Designing a nanobody against UPF0102 protein COB46_09095

The target was UPF0102 protein COB46_09095 from a Rhodospirillaceae bacterium: MTVSGRAKTSTKKRAQQRGRWAEVLARTMLKLKGHKILAKNYKTKVGEIDIITRKNNVIGFVEVKARRSEREAAEAISQHQKSRIERTAEHFMVHQPEHQNCDMRFDVALVTGPVSIHILYDAWRP

The starting nanobody, numbered sequentially along its chain: EVQLVESGGGVVQPGGSLRLSCVASRITSSIGLMAWYRQTPGNQRDWLATIKRDGTKSYADSVKGRFTVSRDNAKNTVYLQMNSLRPEDTALYYCRDRRRSYWGQGTLVTVSS

Folding the sequences together gives this model.
Amino acid sequence: MTVSGRAKTSTKKRAQQRGRWAEVLARTMLKLKGHKILAKNYKTKVGEIDIITRKNNVIGFVEVKARRSEREAAEAISQHQKSRIERTAEHFMVHQPEHQNCDMRFDVALVTGPVSIHILYDAWRP
Amino acid sequence: EVQLVESGGGVVQPGGSLRLSCVASRITSSIGLMAWYRQTPGNQRDWLATIKRDGTKSYADSVKGRFTVSRDNAKNTVYLQMNSLRPEDTALYYCRDRRRSYWGQGTLVTVSS
Repeated sequence: MTVSGRAKTSTKKRAQQRGRWAEVLARTMLKLKGHKILAKNYKTKVGEIDIITRKNNVIGFVEVKARRSEREAAEAISQHQKSRIERTAEHFMVHQPEHQNCDMRFDVALVTGPVSIHILYDAWRP
Repeated sequence: EVQLVESGGGVVQPGGSLRLSCVASRITSSIGLMAWYRQTPGNQRDWLATIKRDGTKSYADSVKGRFTVSRDNAKNTVYLQMNSLRPEDTALYYCRDRRRSYWGQGTLVTVSS
């Protein structure tokens, strides 16, 4: 029995739990800021979006970034991740005729601690 | 920067047909989620149709069955085939890449006898 194998499994479980808490915190903060949550963990063949929101006439496609520190959270979303989110957002929009007069916006929720969260609205444009 | 140019508008009698085109230029990637809208003076733009890269489409109830959206990805072009035109279809028609806030200048369609 190797300590390394158990350490990797334990670290992976803690990272997974931080991710789940970060998504709960992000949805809670978005609701407090007046957003309606349209979907959570929206999955398609081409990708996944953590949170989809509506406030006024804007549909927000939110990526949740859960990191241990602000230094790690400052890392940019890769072009690959942006492309997958964008294609998944397109899938959502084509199947939602009631939102066709809304604008699309791509946001990031940066979570660096149990109650440390910052919403970066309009974090990138395709 | 991306430029969208609508064309194909004109004057047509009720019951007639027109085909609108929307050509994108100066694009760094293929056109994405594209949509058609129309606007009459003093009113907000109305959504008509949306088309995804793979050809998946949706339509507003007001034009379903009469209008058909299509695309030619090789030409970065989207089309709106308008059949059975009515006087209430008279408007300025716009295309849009839904991921961007950019609008073209529009093309005018007038349906009158």

Every structure and binding outcome here was computed, and none was measured in an experiment.

1. The first round tried L33K + T50S. The binder's Leu33, in CDR1, lay against Glu90 and Met93 on a target helix, while Thr50, in CDR2, hydrogen-bonded to Gln100 in a target loop. With these swaps, predicted binding came out far weaker than for the parent sequence, the best design so far. The model could not place the variant reliably. A charged lysine may have suited the greasy Met93 poorly, though either swap could have contributed.

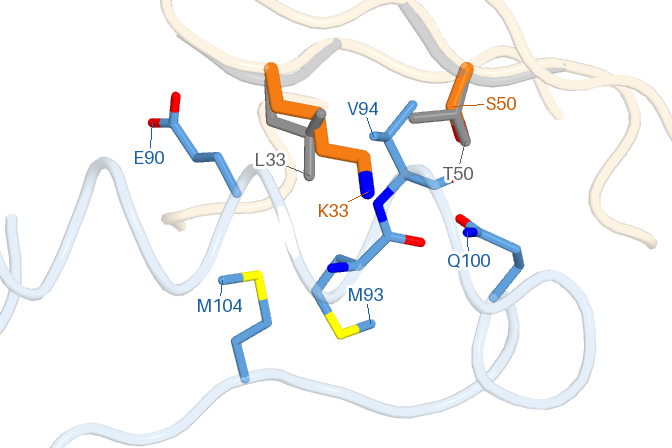
L33K + T50S laid onto the parent's pose near target Glu90, Met93 and Gln100, with old side chains gray, new ones orange and target residues blue. Throughout, dashed lines are the polar contacts of just the one model drawn; a bond that most other predictions lack is treated as absent in the text.

2. S101G removed the side chain of a CDR3 serine that had no lasting contact with the target. The variant showed improved predicted binding and became the parent sequence. Gly101 made no steady contact either, but the backbone of the binder's Leu33 gained a hydrogen bond to target Glu90. Glycine's flexibility may have let the loops settle differently.

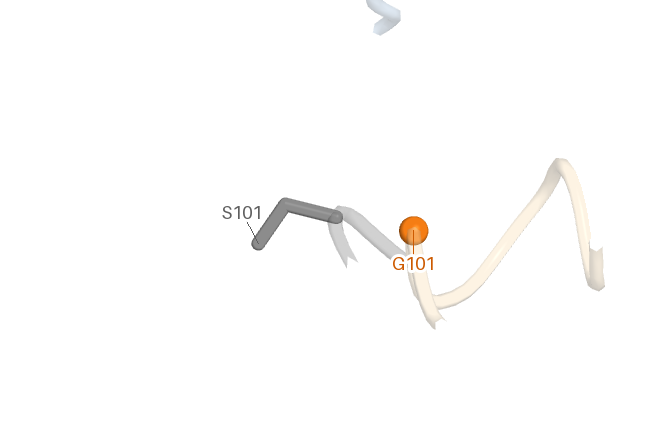
S101G, with no target residue close enough to be drawn.

3. K52I replaced a CDR2 lysine that rested on the target's Val94. Computed affinity stood about level with the parent's, and the swap was not kept. Ile52 reached target Glu90 and His91 as well as Val94, but the binder's Leu33 lost its backbone hydrogen bond and its Arg53 sat near the target's like-charged Arg87. Gains and losses may have cancelled.

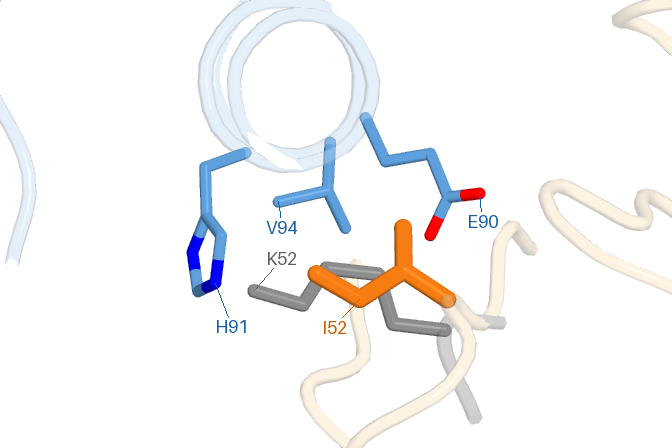
K52I beside target Glu90, His91 and Val94.

4. L33F + R100D changed the leucine on target Glu90 and a CDR3 arginine that leaned on target Pro126. Assessed in the model, this binder underperformed the parent sequence. Phe33 met target Met104 and Pro126, and Asp100 formed a salt bridge with target Arg125, but the pose shifted and the binder's Thr50 and Lys52 lost their holds on Gln100 and Val94. The new contacts apparently did not repay that disruption.

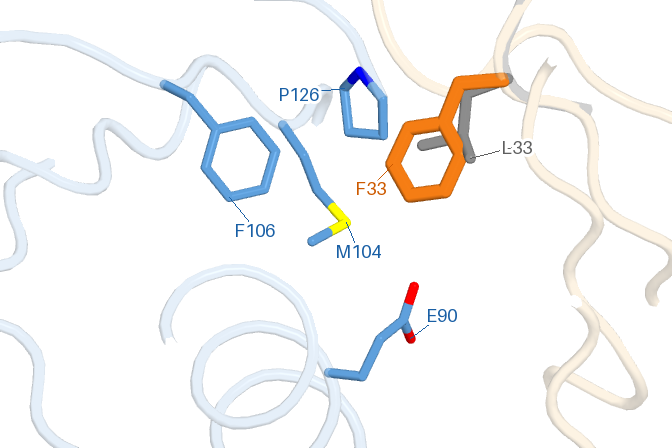
L33F near target Glu90, Met104, Phe106 and Pro126, with the old binder laid onto the new pose.

5. S58P + R100S altered Ser58 in CDR2, which hydrogen-bonded to the backbone of target Val94, and the arginine on target Pro126. For predicted binding, the pair was harmful. Pro58 still touched Val94 without the hydrogen bond, Ser100 only grazed the target, and the binder's framework Trp47 came off target Pro97. Proline's rigidity or the loss of arginine's reach could have been responsible.

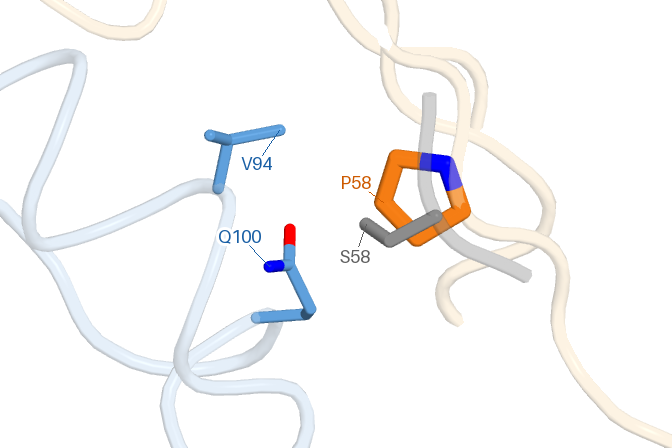
S58P beside target Val94 and Gln100.

6. R99L replaced a CDR3 arginine that formed salt bridges with target Glu86 and Glu90 and touched Pro126. Per the model, binding moved upward, and the swap joined S101G in the parent sequence. Leu99 nestled against target Glu90, Pro126 and the strand residues Met104 and Phe106, while the binder's Arg53 picked up a salt bridge to Glu90. Covering this nonpolar patch was probably worth more than the old charge pairs, which compete with water.

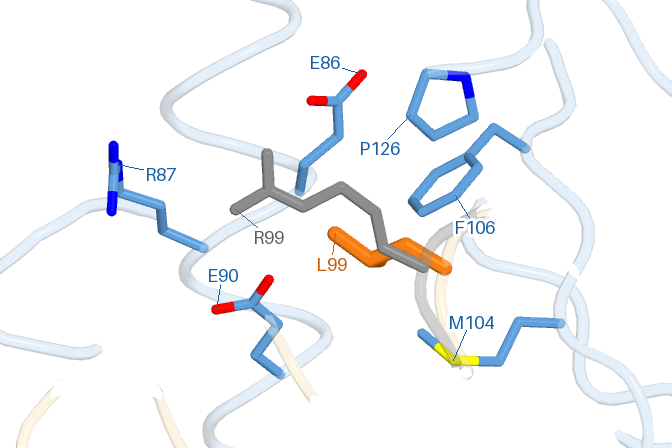
R99L among target Glu86, Glu90, Met104, Phe106 and Pro126.

7. L33A shortened the leucine that lay on target Glu90 and Met93 and hydrogen-bonded to Glu90 through its backbone. With L33A, binding was predicted to be much weaker than for the parent sequence, and no dependable pose emerged. Alanine keeps the same backbone groups, so the likely loss was the nonpolar bulk that filled the space against the helix.

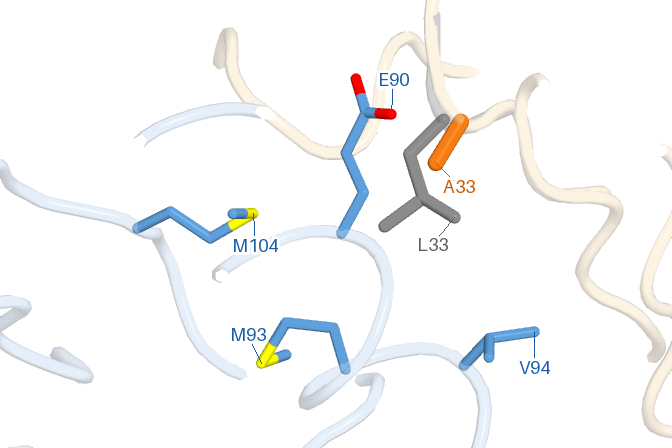
L33A laid onto the parent's pose near target Glu90, Met93, Val94 and Met104.

8. K52R + R98K exchanged two positive residues. The binder's Lys52 touched target Glu90 and Val94, and Arg98, in CDR3, hydrogen-bonded to the target's Gln100 side chain and the backbone of Gln100 and Cys102. The variant showed essentially unchanged predicted binding and was set aside. Arg52 added contact with His91, while Lys98 kept only the backbone bonds, suggesting that either positive side chain could serve those carbonyls.

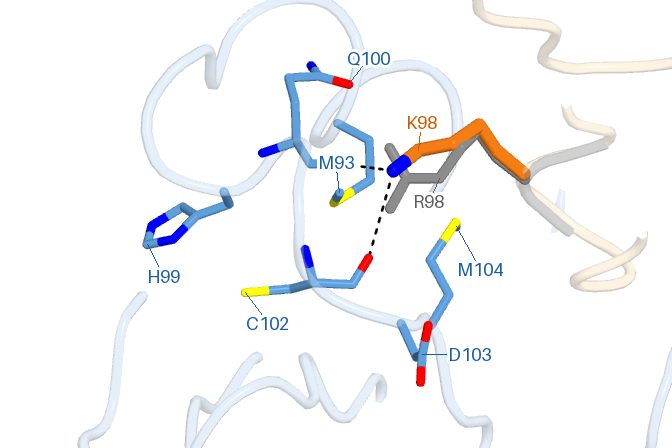
R98K beside target His99, Gln100, Cys102 and Asp103.

9. G32K added a side chain to a CDR1 glycine that just brushed target Glu90. Modelled affinity stayed about level with the parent's, so glycine remained. Lys32 formed a salt bridge with target Glu86, while neighboring Leu33 gained contact with target Met104 and lost its backbone bond to Glu90. A charge pair here seemed to offer little net benefit.

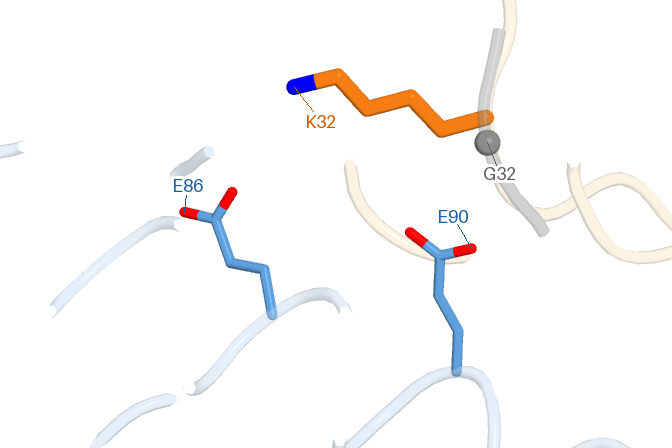
G32K near target Glu86 and Glu90.

10. L99D + R100Y changed the leucine on the target's Met104 and Phe106 patch and the adjacent arginine, which by now hardly reached target Pro126. In the model, this binder fell far short of the parent sequence and had no trustworthy pose. Aspartate would put a negative charge on nonpolar surface beside target Glu90, a plausible cause, although the tyrosine's share could not be separated.

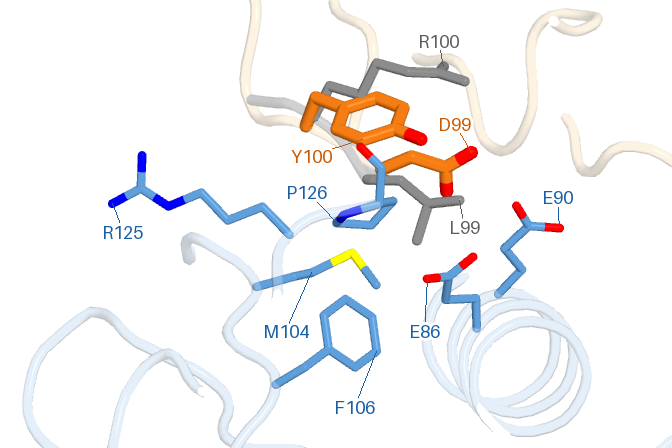
L99D + R100Y laid onto the parent's pose near target Glu90, Met104, Phe106, Arg125 and Pro126.

11. L99Y put an aromatic ring in place of the leucine touching target Glu90, Met104, Phe106 and Pro126. The swap was very harmful to predicted binding. Tyr99 kept those neighbors and even hydrogen-bonded to Glu90, but the binder lost Leu33's backbone bond and Thr56's contact with target Val94. The larger, stiffer side chain may have nudged the binder out of its fit, though the contacts hardly explained so large a drop.

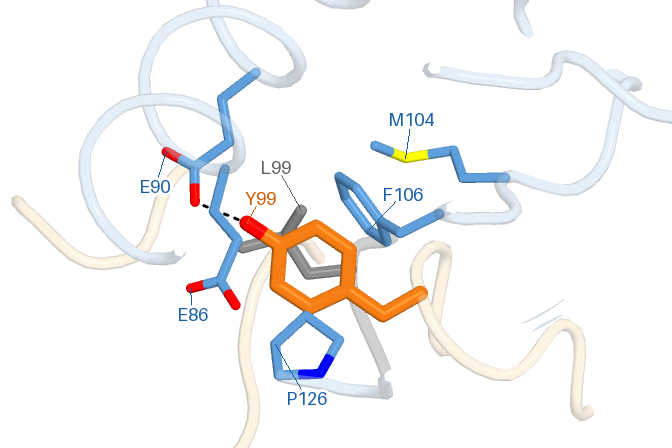
L99Y among target Glu90, Met104, Phe106 and Pro126.

12. L33I replaced the leucine on target Glu90 and Met93 with its isomer. Per the model, binding moved neither up nor down, and leucine stayed. Ile33 preserved the packing and the backbone hydrogen bond, and also reached target Val94. Size and nonpolar character seemed to matter more here than where the side chain branched.

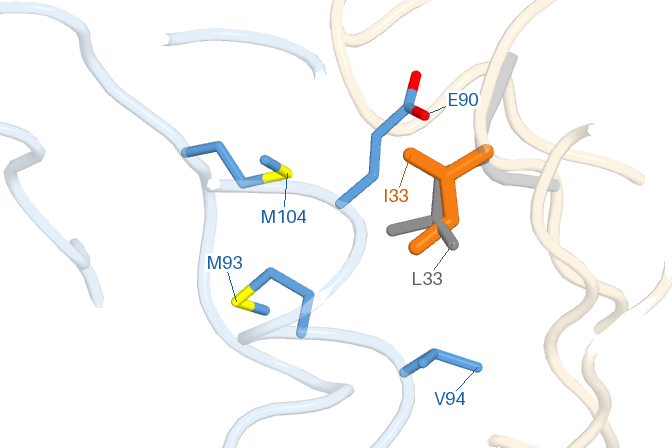
L33I beside target Glu90, Met93, Val94 and Met104.

13. S58I replaced the serine hydrogen-bonded to the backbone of target Val94. With S58I, computed binding came out about equal to the parent's, and the swap was dropped. Ile58 gave up the bond and leaned on target Pro97. The bond therefore looked replaceable, and its loss alone probably did not account for round 5.

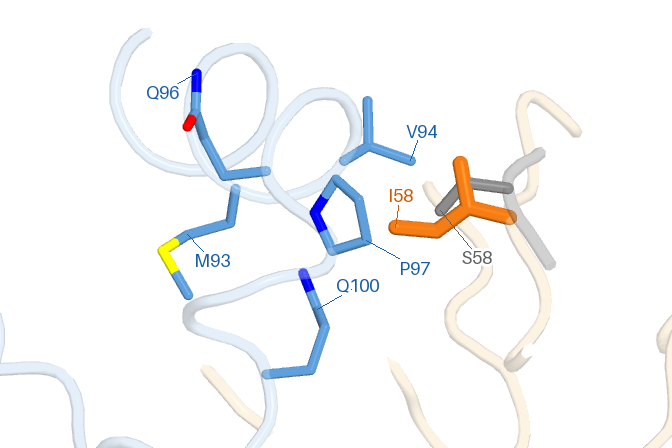
S58I near target Val94, Pro97 and Gln100.

14. L33Y + K52A enlarged the leucine on target Glu90 and Met93 and trimmed the lysine on Glu90 and Val94. The variant showed reduced predicted binding. Tyr33 added contact with target Met104 and hydrogen-bonded to target Gln100, but its backbone bond to Glu90 was gone, as was the bond from the binder's Arg98 to the Gln100 side chain. Ala52 touched only Val94. The ring may have competed with Arg98, or alanine may have covered too little of the helix.

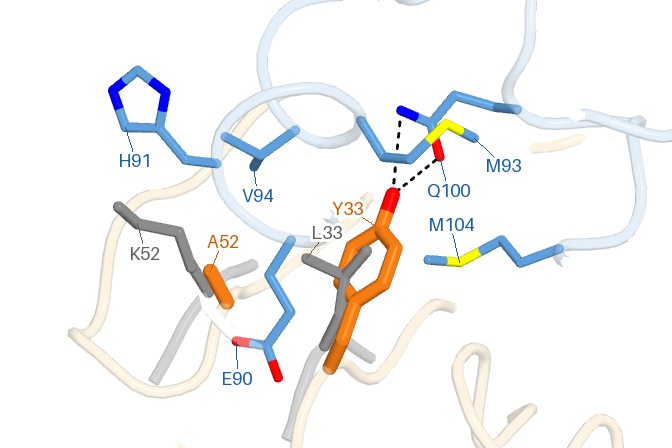
L33Y + K52A near target Glu90, Met93, Val94, Gln100 and Met104.

15. K52I + T56I changed two CDR2 residues that both touched target Val94, with Lys52 also on Glu90. Predicted affinity stood above the parent's, and both swaps were carried forward. Ile52 spanned target Glu90, His91 and Val94, Ile56 sat on Val94, and the binder's Trp47 gained a hydrogen bond to target Gln100. A more nonpolar cover for the valine probably helped. K52I alone had been neutral on an earlier parent, but T56I was never tested alone, so the credit belonged to the pair.

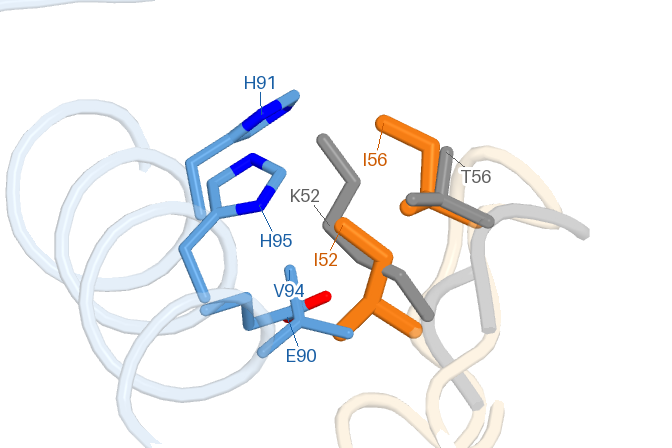
K52I + T56I beside target Glu90, His91, Val94 and His95.

16. L33K, this time by itself, replaced the leucine now touching target Glu90, Met93 and Met104. The modelled binder greatly underperformed the parent sequence. Lys33 stayed against Glu90 and Met93 but formed no salt bridge and lost Met104, and the binder's Trp47 lost its bond to target Gln100. An unpaired charge in nonpolar surroundings was the likely cost, and may have been enough to explain round 1.

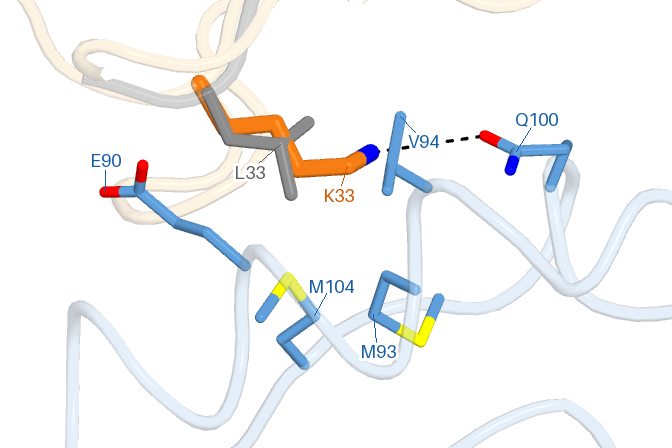
L33K near target Glu90, Met93, Gln100 and Met104.

17. I56Y replaced the isoleucine resting on target Val94. For predicted binding, the swap was of little consequence, and it was not kept. Tyr56 touched target His91 as well as Val94, while the binder's Trp47 lost its bond to target Gln100. This position seemed to have room for a ring, without profiting from one.

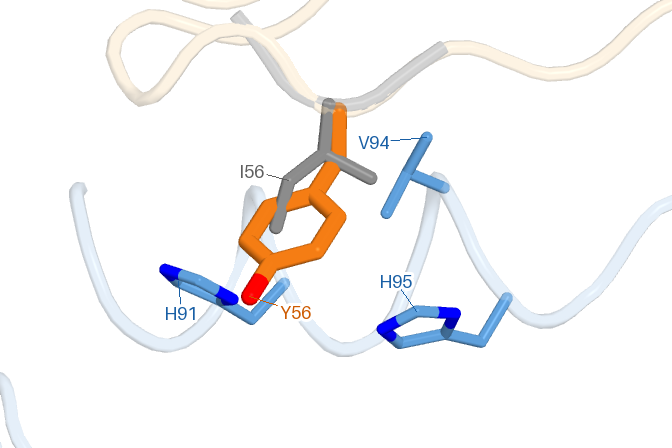
I56Y beside target His91, Val94 and His95.

The best design came from round 15. It carried K52I + T56I + R99L + S101G and was predicted to bind far better than the starting nanobody, with a confidently modelled interface.

Its sequence was: EVQLVESGGGVVQPGGSLRLSCVASRITSSIGLMAWYRQTPGNQRDWLATIIRDGIKSYADSVKGRFTVSRDNAKNTVYLQMNSLRPEDTALYYCRDRLRGYWGQGTLVTVSS

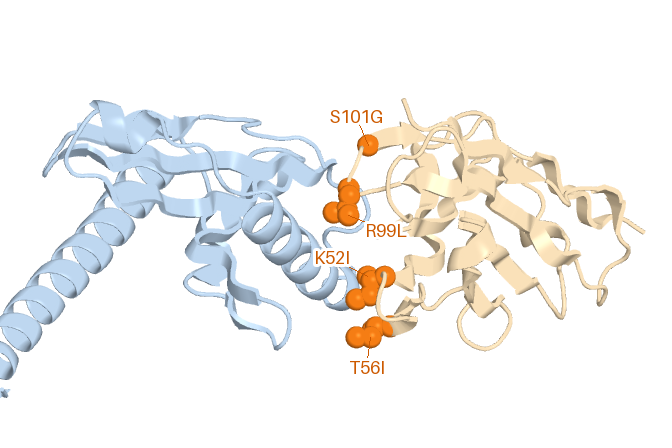
The final complex, with the target pale blue, the binder pale orange and the side chains that differ from the start as orange spheres.

The predictions favored a binder that laid medium-sized aliphatic side chains on the target's nonpolar surface. That meant leucine at binder position 99 against Met104, Phe106 and Pro126, leucine or isoleucine at 33 against Glu90 and Met93, and isoleucine at 52 paired with isoleucine or tyrosine at 56 over Val94. Glycine was preferred to serine at 101, away from direct contact.

Polar contacts completed the modelled interface. The binder's Tyr37, Trp47, Thr50 and Arg98 hydrogen-bonded to target Gln100, while its Arg53 and Arg96 paired with target Glu90 and Asp103. Most of these residues were never varied, so their individual worth was untested.

The predictions argued most strongly against lysine or alanine at binder position 33 and tyrosine at 99. Aromatic rings at 33, aspartate at 99, proline at 58 and replacements for Arg100 also appeared in weaker designs, though only alongside other swaps. A salt bridge to target Glu86 brought no evident predicted gain, and a snug nonpolar fit appeared to count for more than added charge pairs.